A tryptophan on one helix of the target, a DUF4924 domain-containing protein from Flavobacteriales, marked a site where nonpolar side chains lay among charged ones. The binder was a 116-residue nanobody. All structures and binding outcomes described here were computed, not measured.

Target sequence: MSTTAATKKLTHIVEYVLYVWQMEDVVRATQFSAETIRAMFQGQETPDLDWLLALSEKMKVEHLEEKGHVSDVLEVQTELALLHDLLTGPMEDEVYVSSFETAQPVLREFEENKMSTGLRHPTETMLTALYGWLVLKMKKEEVSLETQAALQPIREMANSLARGHVKVYQGK

Starting nanobody: QLQLVESGGGLVQAGGSMRLSCAASGTFDEYWVGWHRQAPGKQRELVAKILNDQRYYDDSVKGRFTISRDNTKNTVYLQMNSLKVEDTAVYYCAAREPFLPFDFYWGQGTQVTVSS

The two are predicted to dock like this:
């Protein structure tokens, strides 16, 4: 049985990134306790348990106790930026370009509402916005209809980027 | 929220075909929508899912099952061909946001029984 992470990496690369970010924060919340992590699985031995324990160890080795991301997911984040540039530039992939153009005003507003320290790649802004939304939904906090509507173009951009990832990196 | 209703299950002989339908109460654009199954004594497992034009199939059904969608009817279909006894299970329609891995909408399930 494949891990959740492996399945997401195969089927939707943006989901994979956000899932790893989420699991990093889960591991931090357990204070890197193998006992606490095992308790989350109620004594069942599954590939996802093994994966999460391995993530905890990797985070300690990479000194990520407080913040930051494991090297594995940072590599994928770099690939997403390169993929975006490929799809909007030399490939001119119409589906992705259209979805990105629709998302640009929202991405720009998201960056303007934070103190900008420079030019961030649009895929980084996309991931940050989506993760913020994920955190709110995980806490069961109310998300206004205006915020949900604003996030829709970003969700569509991310789904289109994931489609593009399968096309480019899996030969489809 | 989103409600899912399965139909099309039943009894079929091995080698036969069956088509399952899953009708949604609202739009599922930009959702993963698909089918999971649970055989007696086993854990529920993903069978197939679709997001826009991207399709995923478990290796055990690849080449035999086809998932499709009709967004104008908010309906997803699972065409099951060359059915085997091991395909016997309760089949559940499921939908979720791609980025909310624990926020599934589930149907009530439909029994598929493949007789030898």
């Amino acid at each position: 049985m494949s891990t959740t992470a492996a399945t997401k990496k195969l089927t939707h690369i943006v989901e994979y990134v956000l899932y790893v970010w989420q699991m990093e924060d889960v591991v931090r919340a357990t204070q890197f306790s193998a006992e606490t992590i095992r308790a989350m699985f109620q004594g069942q031995e599954t590939p996802d348990l093994d994966w999460l324990l391995a993530l905890s160890e990797k985070m300690k080795v990479e000194h990520l106790e407080e913040k930051g991301h494991v090297s594995d997911v940072l590599e994928v984040q770099t690939e997403l930026a390169l993929l975006h540039d490929l799809l909007t530039g030399p490939m001119e992939d119409e589906v992705y370009v259209s979805s990105f153009e629709t998302a640009q005003p929202v991405l720009r507003e998201f960056e303007e509402n934070k103190m900008s320290t420079g030019l961030r790649h649009p895929t980084e802004t996309m991931l940050t916005a989506l993760y913020g939304w994920l955190v709110l939904k995980m806490k069961k906090e109310e998300v206004s209809l205006e915020t949900q509507a604003a996030l829709q173009p970003i969700r569509e951009m991310a789904n289109s980027l994931a489609r593009g990832h399968v096309k480019v990196y899996q030969g489809k | 929220q989103l409600q899912l209703v399965e139909s099309g299950g039943g009894l079929v002989q091995a080698g036969g075909s069956m088509r399952l339908s899953c009708a949604a109460s609202g739009t599922f654009d930009e959702y993963w929508v698909g089918w999971h199954r649970q055989a007696p004594g086993k854990q529920r497992e993903l069978v197939a899912k679709i997001l826009n034009d991207q399709r995923y199939y478990d290796d055990s059904v690849k080449g035999r099952f086809t998932i499709s969608r009709d967004n104008t009817k908010n309906t997803v279909y699972l065409q099951m061909n060359s059915l085997k006894v091991e395909d016997t299970a309760v089949y559940y329609c499921a939908a979720r946001e791609p980025f909310l891995p624990f926020d599934f909408y589930w149907g009530q399930g439909t029994q598929v029984t493949v007789s030898s």

Numbering runs sequentially along each chain, not by an antibody scheme, and every edit was to the binder. At the start, the binder's CDR3 loop lay against that tryptophan, W133, while CDR1 and CDR2 met the target around T11 and N159.

## Round 1: W32L and D53Y

In CDR1, W32 rested against target T11 and H12 and hydrogen-bonded to target E15, while D53 in CDR2 grazed target R163. Introducing W32L and D53Y was predicted to lower binding sharply, and no reliable pose emerged. Leucine lacks tryptophan's broad ring and hydrogen-bond donor, a plausible cost, though D53Y may have contributed.

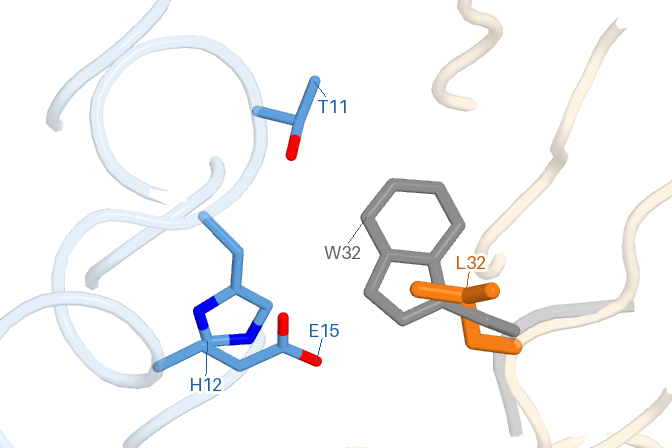
W32L overlaid on the earlier pose, with the old side chain gray, the new one orange, and target T11, H12 and E15 blue. Only one of the repeated predictions is pictured each time, with dashes for its possible hydrogen bonds; the discussion ignores those that don't recur across predictions.

## Round 2: L51H, Y56L and P98K

CDR2 residues L51 and Y56 touched target N159 and T11 respectively, and P98 in CDR3 touched target E15. On a quick pass, L51H, Y56L and P98K seemed to hurt predicted binding badly. The variant could not be placed with confidence. Losing proline may have relaxed CDR3, but the edits were not separated.

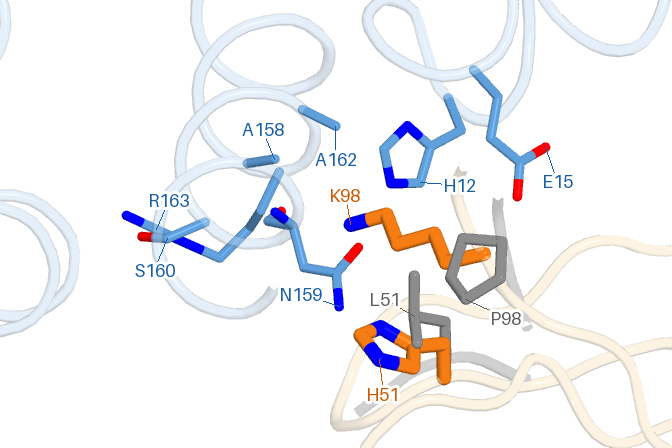
P98K and L51H overlaid on the earlier pose, near target H12, E15, N159 and R163.

## Round 3: D53G and R96N

D53 lightly touched target R163, and R96 in CDR3 formed a salt bridge with target E15 while close to the like-charged target K8. With D53G and R96N present, the binder's modelled hold loosened. Its pose was uncertain. Neutral asparagine cannot keep the salt bridge and glycine adds flexibility, so either might have mattered.

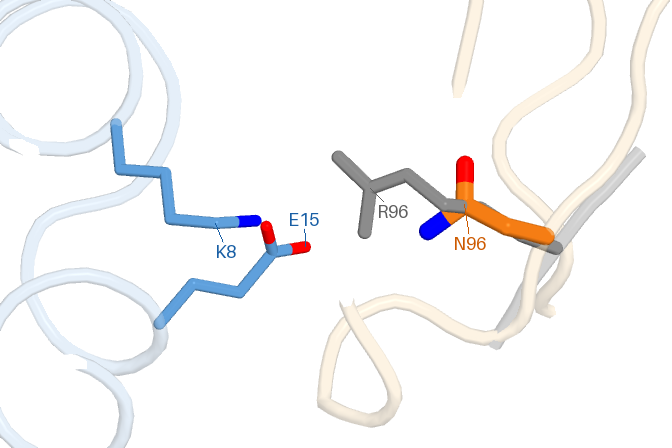
R96N beside target K8 and E15.

## Round 4: Y31W and Y56V

Y31 in CDR1 had no steady target contact, and Y56 leaned on target T11. Introducing Y31W and Y56V raised predicted binding greatly, and this variant replaced the start as the running best.

W31 brushed target R155, and V56 stayed against target T11. Binder E30 gained a backbone hydrogen bond to target N159, while binder E97 and F99 gained packing with target R155 and N159 respectively. Binder W32 and K49 left target T11, and F99 left target E15. The interface may have settled more favorably, but neither edit could be credited alone.

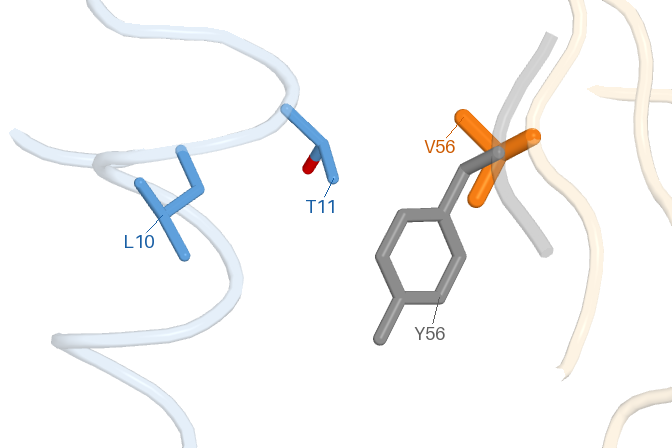
Y56V beside target L10 and T11.

## Round 5: L51F and P98V

L51 sat against target N159, and P98 now only skimmed target H12, E15 and N159. At first look, L51F and P98V seemed to hurt computed binding severely. No dependable pose resulted. Phenylalanine may have been too bulky, or the loop may have needed proline's constrained backbone.

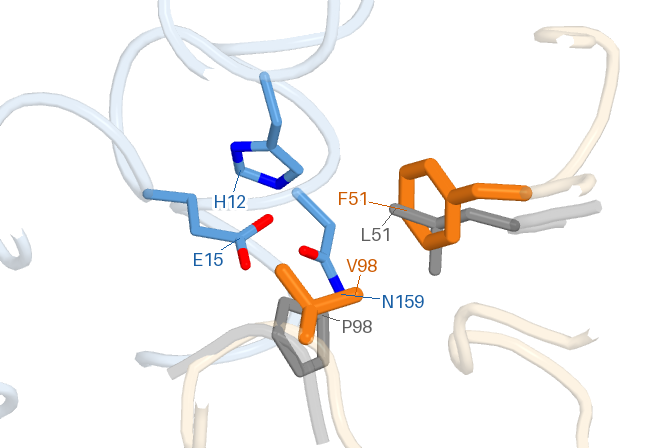
P98V and L51F with target H12, E15 and N159.

## Round 6: N52F and E97K

N52 in CDR2 just reached target N159. E97 in CDR3 lay against target W133 and R155, forming a salt bridge with the latter. Once N52F and E97K were present, the predicted hold loosened greatly, leaving no clear pose. A positive lysine facing arginine was a likely cause, although N52F could not be excluded.

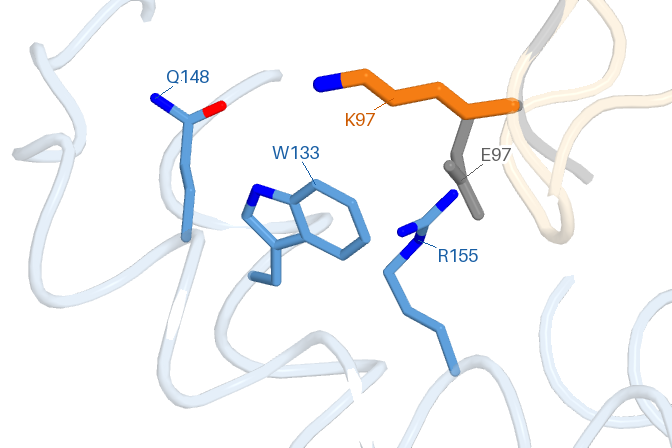
E97K overlaid on the earlier pose, with target W133, Q148 and R155.

## Round 7: E30K, E97Q and F99N

E30 in CDR1 touched target E156 and hydrogen-bonded to target N159, and E97 paired with target R155. F99 in CDR3 nestled among target H12, V14, L18, L130, W133, R155, A158 and N159. Introducing E30K, E97Q and F99N was expected to lower binding steeply. The pose was unresolved. Reversing a charge, removing a salt bridge and putting an amide in a largely nonpolar pocket could each have done harm.

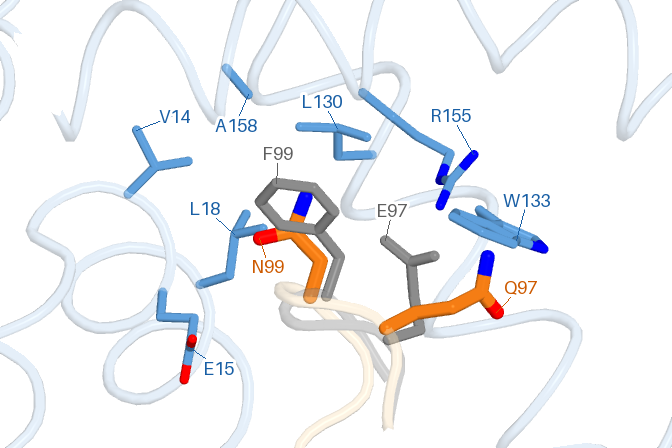
F99N and E97Q overlaid on the earlier pose, among target V14, L18, L130, W133 and R155.

## Round 8: E30N

E30 sat against the like-charged target E156 and hydrogen-bonded to target N159 through both side chain and backbone. A quick pass on E30N suggested a large loss of predicted binding. N30 kept only the side-chain bond to N159, and binder E97 lost its packing against target R155. Relieving the apparent repulsion brought no net benefit, perhaps because glutamate's length or charge helped seat CDR1 near R155.

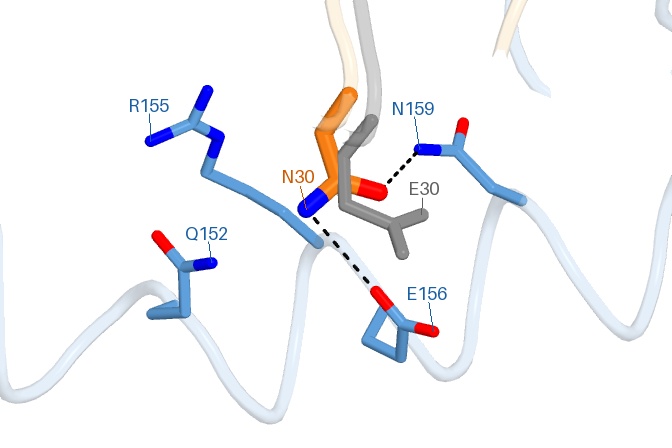
E30N with target Q152, R155, E156 and N159.

## Round 9: E97Y

E97 touched target W133 and held its salt bridge to target R155. With E97Y in place, the computed hold became far looser, and the binder found no convincing position. Together with the lysine and glutamine variants, this lone edit suggested that the position needed a negative charge opposite R155.

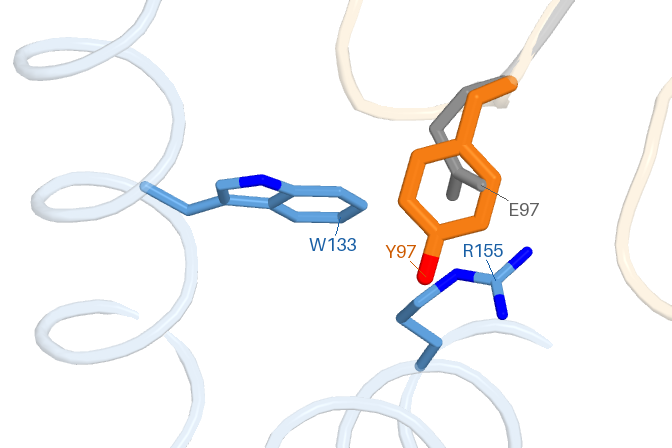
E97Y overlaid on the earlier pose, beside target W133 and R155.

## Round 10: R55T

R55 in CDR2 made no lasting contact with the target. Introducing R55T was predicted to raise binding, and the edit joined the running best. T55 made no lasting contact either, so the contacts did not explain the gain.

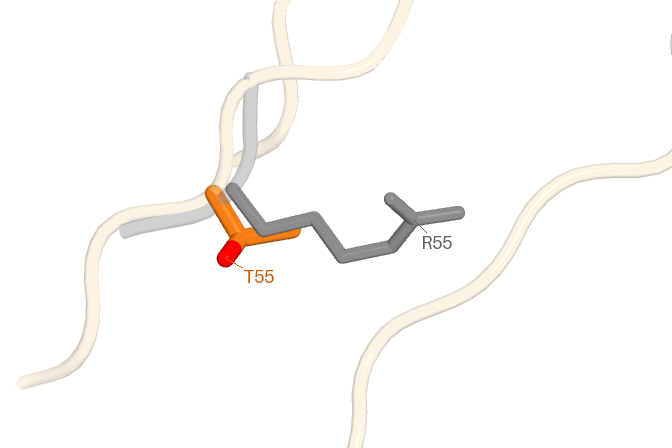
R55T, with no target residue near enough to draw.

## Round 11: N52L

In the running best, N52 had no steady partner on the target. On a quick pass, N52L seemed to hurt modelled binding, and the variant was set aside.

L52 met target N159 and R163. Binder W32 regained target T11, and binder F99 formed a backbone hydrogen bond to target E15. However, binder Q54 traded its hydrogen bond to the T11 backbone for contact with R163, and binder E97 stopped packing against target W133 and R155. Those losses may have outweighed the additions.

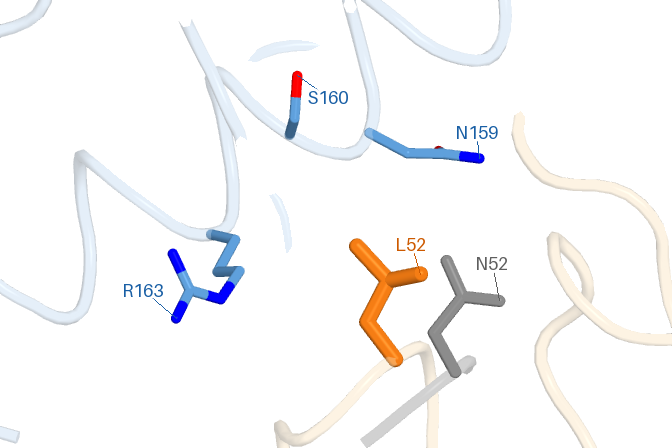
N52L near target N159, S160 and R163.

## Round 12: W31Y, N52L and D103E

W31 grazed target R155, while neither N52 nor CDR3's D103 steadily touched the target. Provided W31Y, N52L and D103E were all present, the predicted hold tightened, and the trio was carried into the running best.

The restored Y31 still grazed R155, L52 met target N159 and R163, and E103 formed a salt bridge with target K137. Binder W32 and Q54 shifted as in round 11, but binder E97 kept its packing. Since N52L alone had fared worse, its companions probably made the difference. Glutamate's longer reach toward K137 was a plausible reason, though D103E was not tested alone.

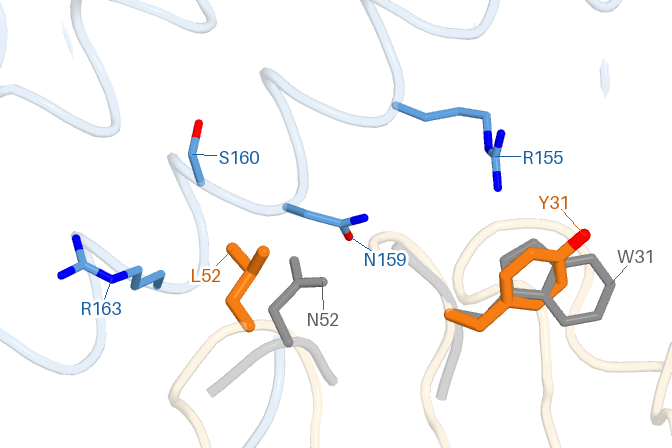
N52L and W31Y with target R155, N159, S160 and R163.

## Round 13: L52D, R96S and F102E

L52 rested on target N159 and R163, R96 paired with target E15, and F102 in CDR3 covered target L134, K137 and M138. Introducing L52D, R96S and F102E lowered predicted binding drastically, with no trustworthy pose. Giving up nonpolar packing and a salt bridge together was probably too costly, though each edit's share was unknown.

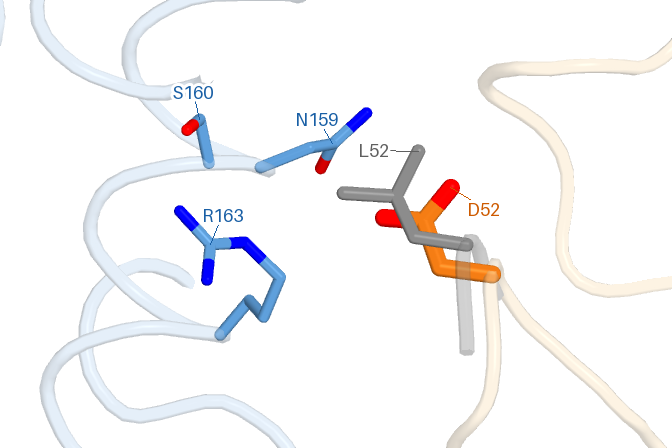
L52D beside target N159, S160 and R163.

## Round 14: F99Y and F102L

F99 occupied the pocket around target V14, L18, L130 and W133, and F102 lay across target L134, K137 and M138. At first look, F99Y and F102L seemed to hurt computed binding heavily.

Y99 kept the pocket contacts and added hydrogen bonds to target H12 and N159, while L102 had no steady contact. Binder E30 lost its side-chain bond to N159 and engaged target Q152. Uncovering the M138 patch or burying a hydroxyl may have cost more than the new bonds returned.

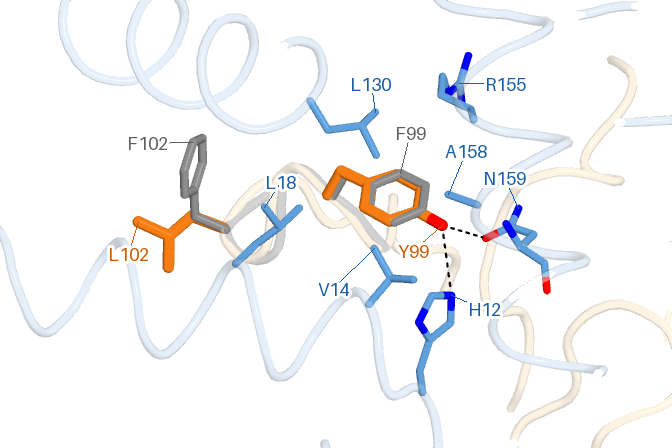
F99Y and F102L, with target H12, V14, L18, L130 and N159.

## Round 15: L100I and P101L

In CDR3, L100 pressed against target W133, L134 and K137, and P101 skimmed target K8 and L134. With L100I and P101L present, the modelled hold loosened markedly.

I100 lost L134, and L101 reached target Y19. Binder E97 lost its packing and salt bridge with target R155, which paired instead with binder E30, and E30 lost its side-chain bond to target N159. Isoleucine's branching near the backbone, or the missing proline, may have reshaped the loop.

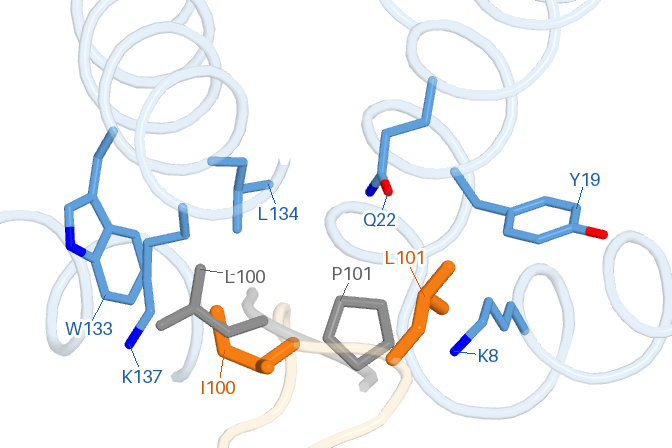
L100I and P101L among target K8, Y19, W133, L134 and K137.

## Round 16: E103Y

E103 formed a salt bridge with target K137. Introducing E103Y was predicted to lower binding sharply, and no reliable placement remained. Tyrosine cannot form that bridge, but earlier designs had held a pose with an unpaired aspartate here, so the ring's bulk or the lost negative charge probably mattered too.

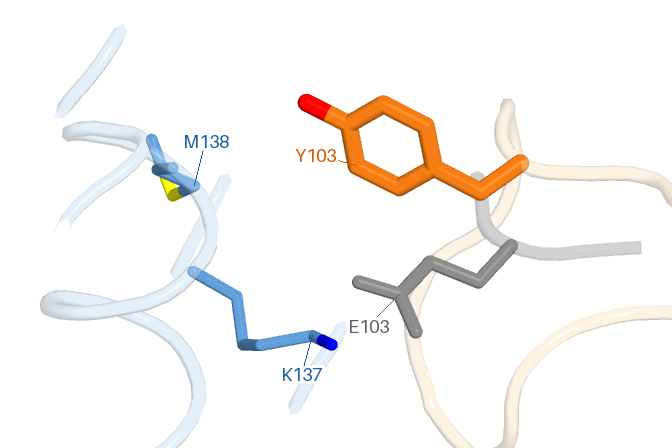
E103Y beside target K137 and M138.

## Round 17: L51I and R96E

L51 touched target N159, and R96 bridged to target E15 with target K8 nearby. A quick pass on L51I and R96E pointed to much weaker predicted binding.

E96 paired with K8 but faced the like charge of E15, and I51 moved onto target T11 and H12. Some contacts formed elsewhere, but binder E30 lost its packing against target E156 and its hydrogen bonds to N159. Either edit may have drawn the binder into a less favorable position.

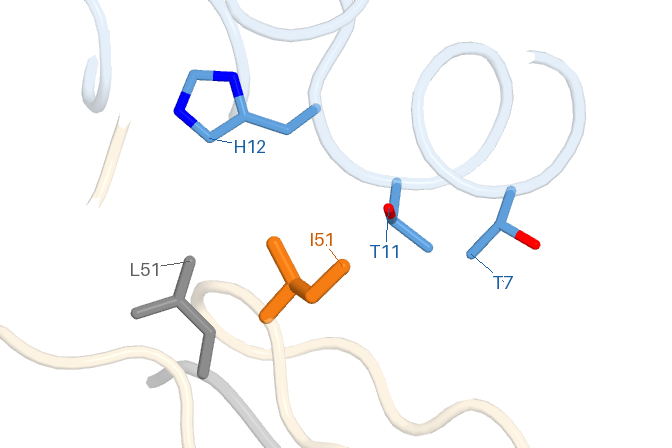
L51I with the old binder overlaid on the new pose, near target T7, T11 and H12.

## Round 18: V56P and F99V

V56 touched target T11, and F99 filled the pocket beside target W133. Once V56P and F99V were present, the expected hold was far looser, and the pose was undefined. Valine was probably too short to fill the pocket, although proline could also have distorted CDR2.

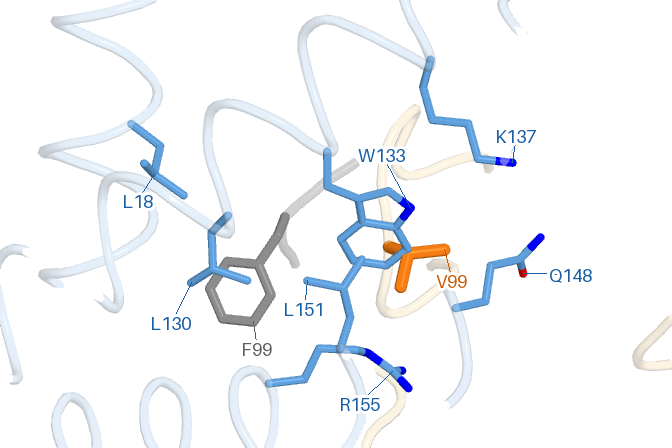
F99V overlaid on the earlier pose, with target L18, L130, W133 and R155.

## The overall best and the target's preferences

The round 12 design ranked highest, with a confidently modelled interface and far better predicted binding than the start. It carried N52L, R55T, Y56V and D103E, with position 31 back at tyrosine.

Final nanobody: QLQLVESGGGLVQAGGSMRLSCAASGTFDEYWVGWHRQAPGKQRELVAKILLDQTVYDDSVKGRFTISRDNTKNTVYLQMNSLKVEDTAVYYCAAREPFLPFEFYWGQGTQVTVSS

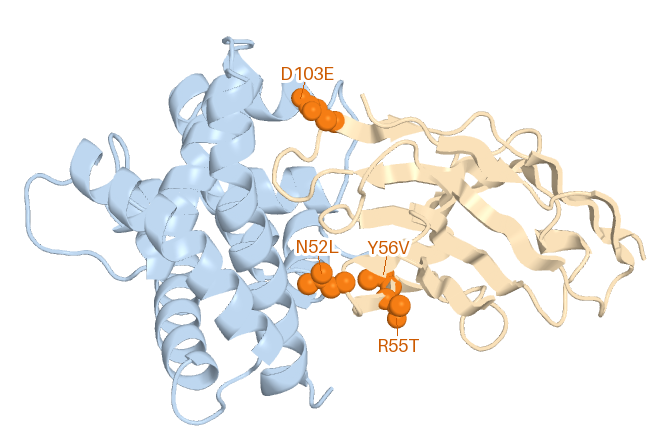
The whole final complex, with the target pale blue, the binder pale orange and side chains that differ from the start as orange spheres.

The predictions favored a nonpolar CDR3 core, with binder F99 in the pocket beside target W133, and binder L100 and F102 over target L134, K137 and, for F102, M138. Around it they favored complementary charges: binder R96, E97 and E103 opposite target E15, R155 and K137 respectively. In CDR1, E30 and W32 supplied hydrogen bonds to target N159 and E15. In CDR2, aliphatic L51, L52 and V56 covered target N159, R163 and T11, while binder D53 paired with R163.

Single edits supported keeping binder E30, E97 and E103 and choosing T55. The other preferences rested on grouped edits, and L52 was favored only in combination. The predictions went against variants that neutralized or reversed the paired charges, made the core smaller or more polar, or replaced the CDR3 prolines. Nor did they reward variants that removed a like-charge pairing, or added contacts, at the expense of the bonds made by binder E30, R96 and E97.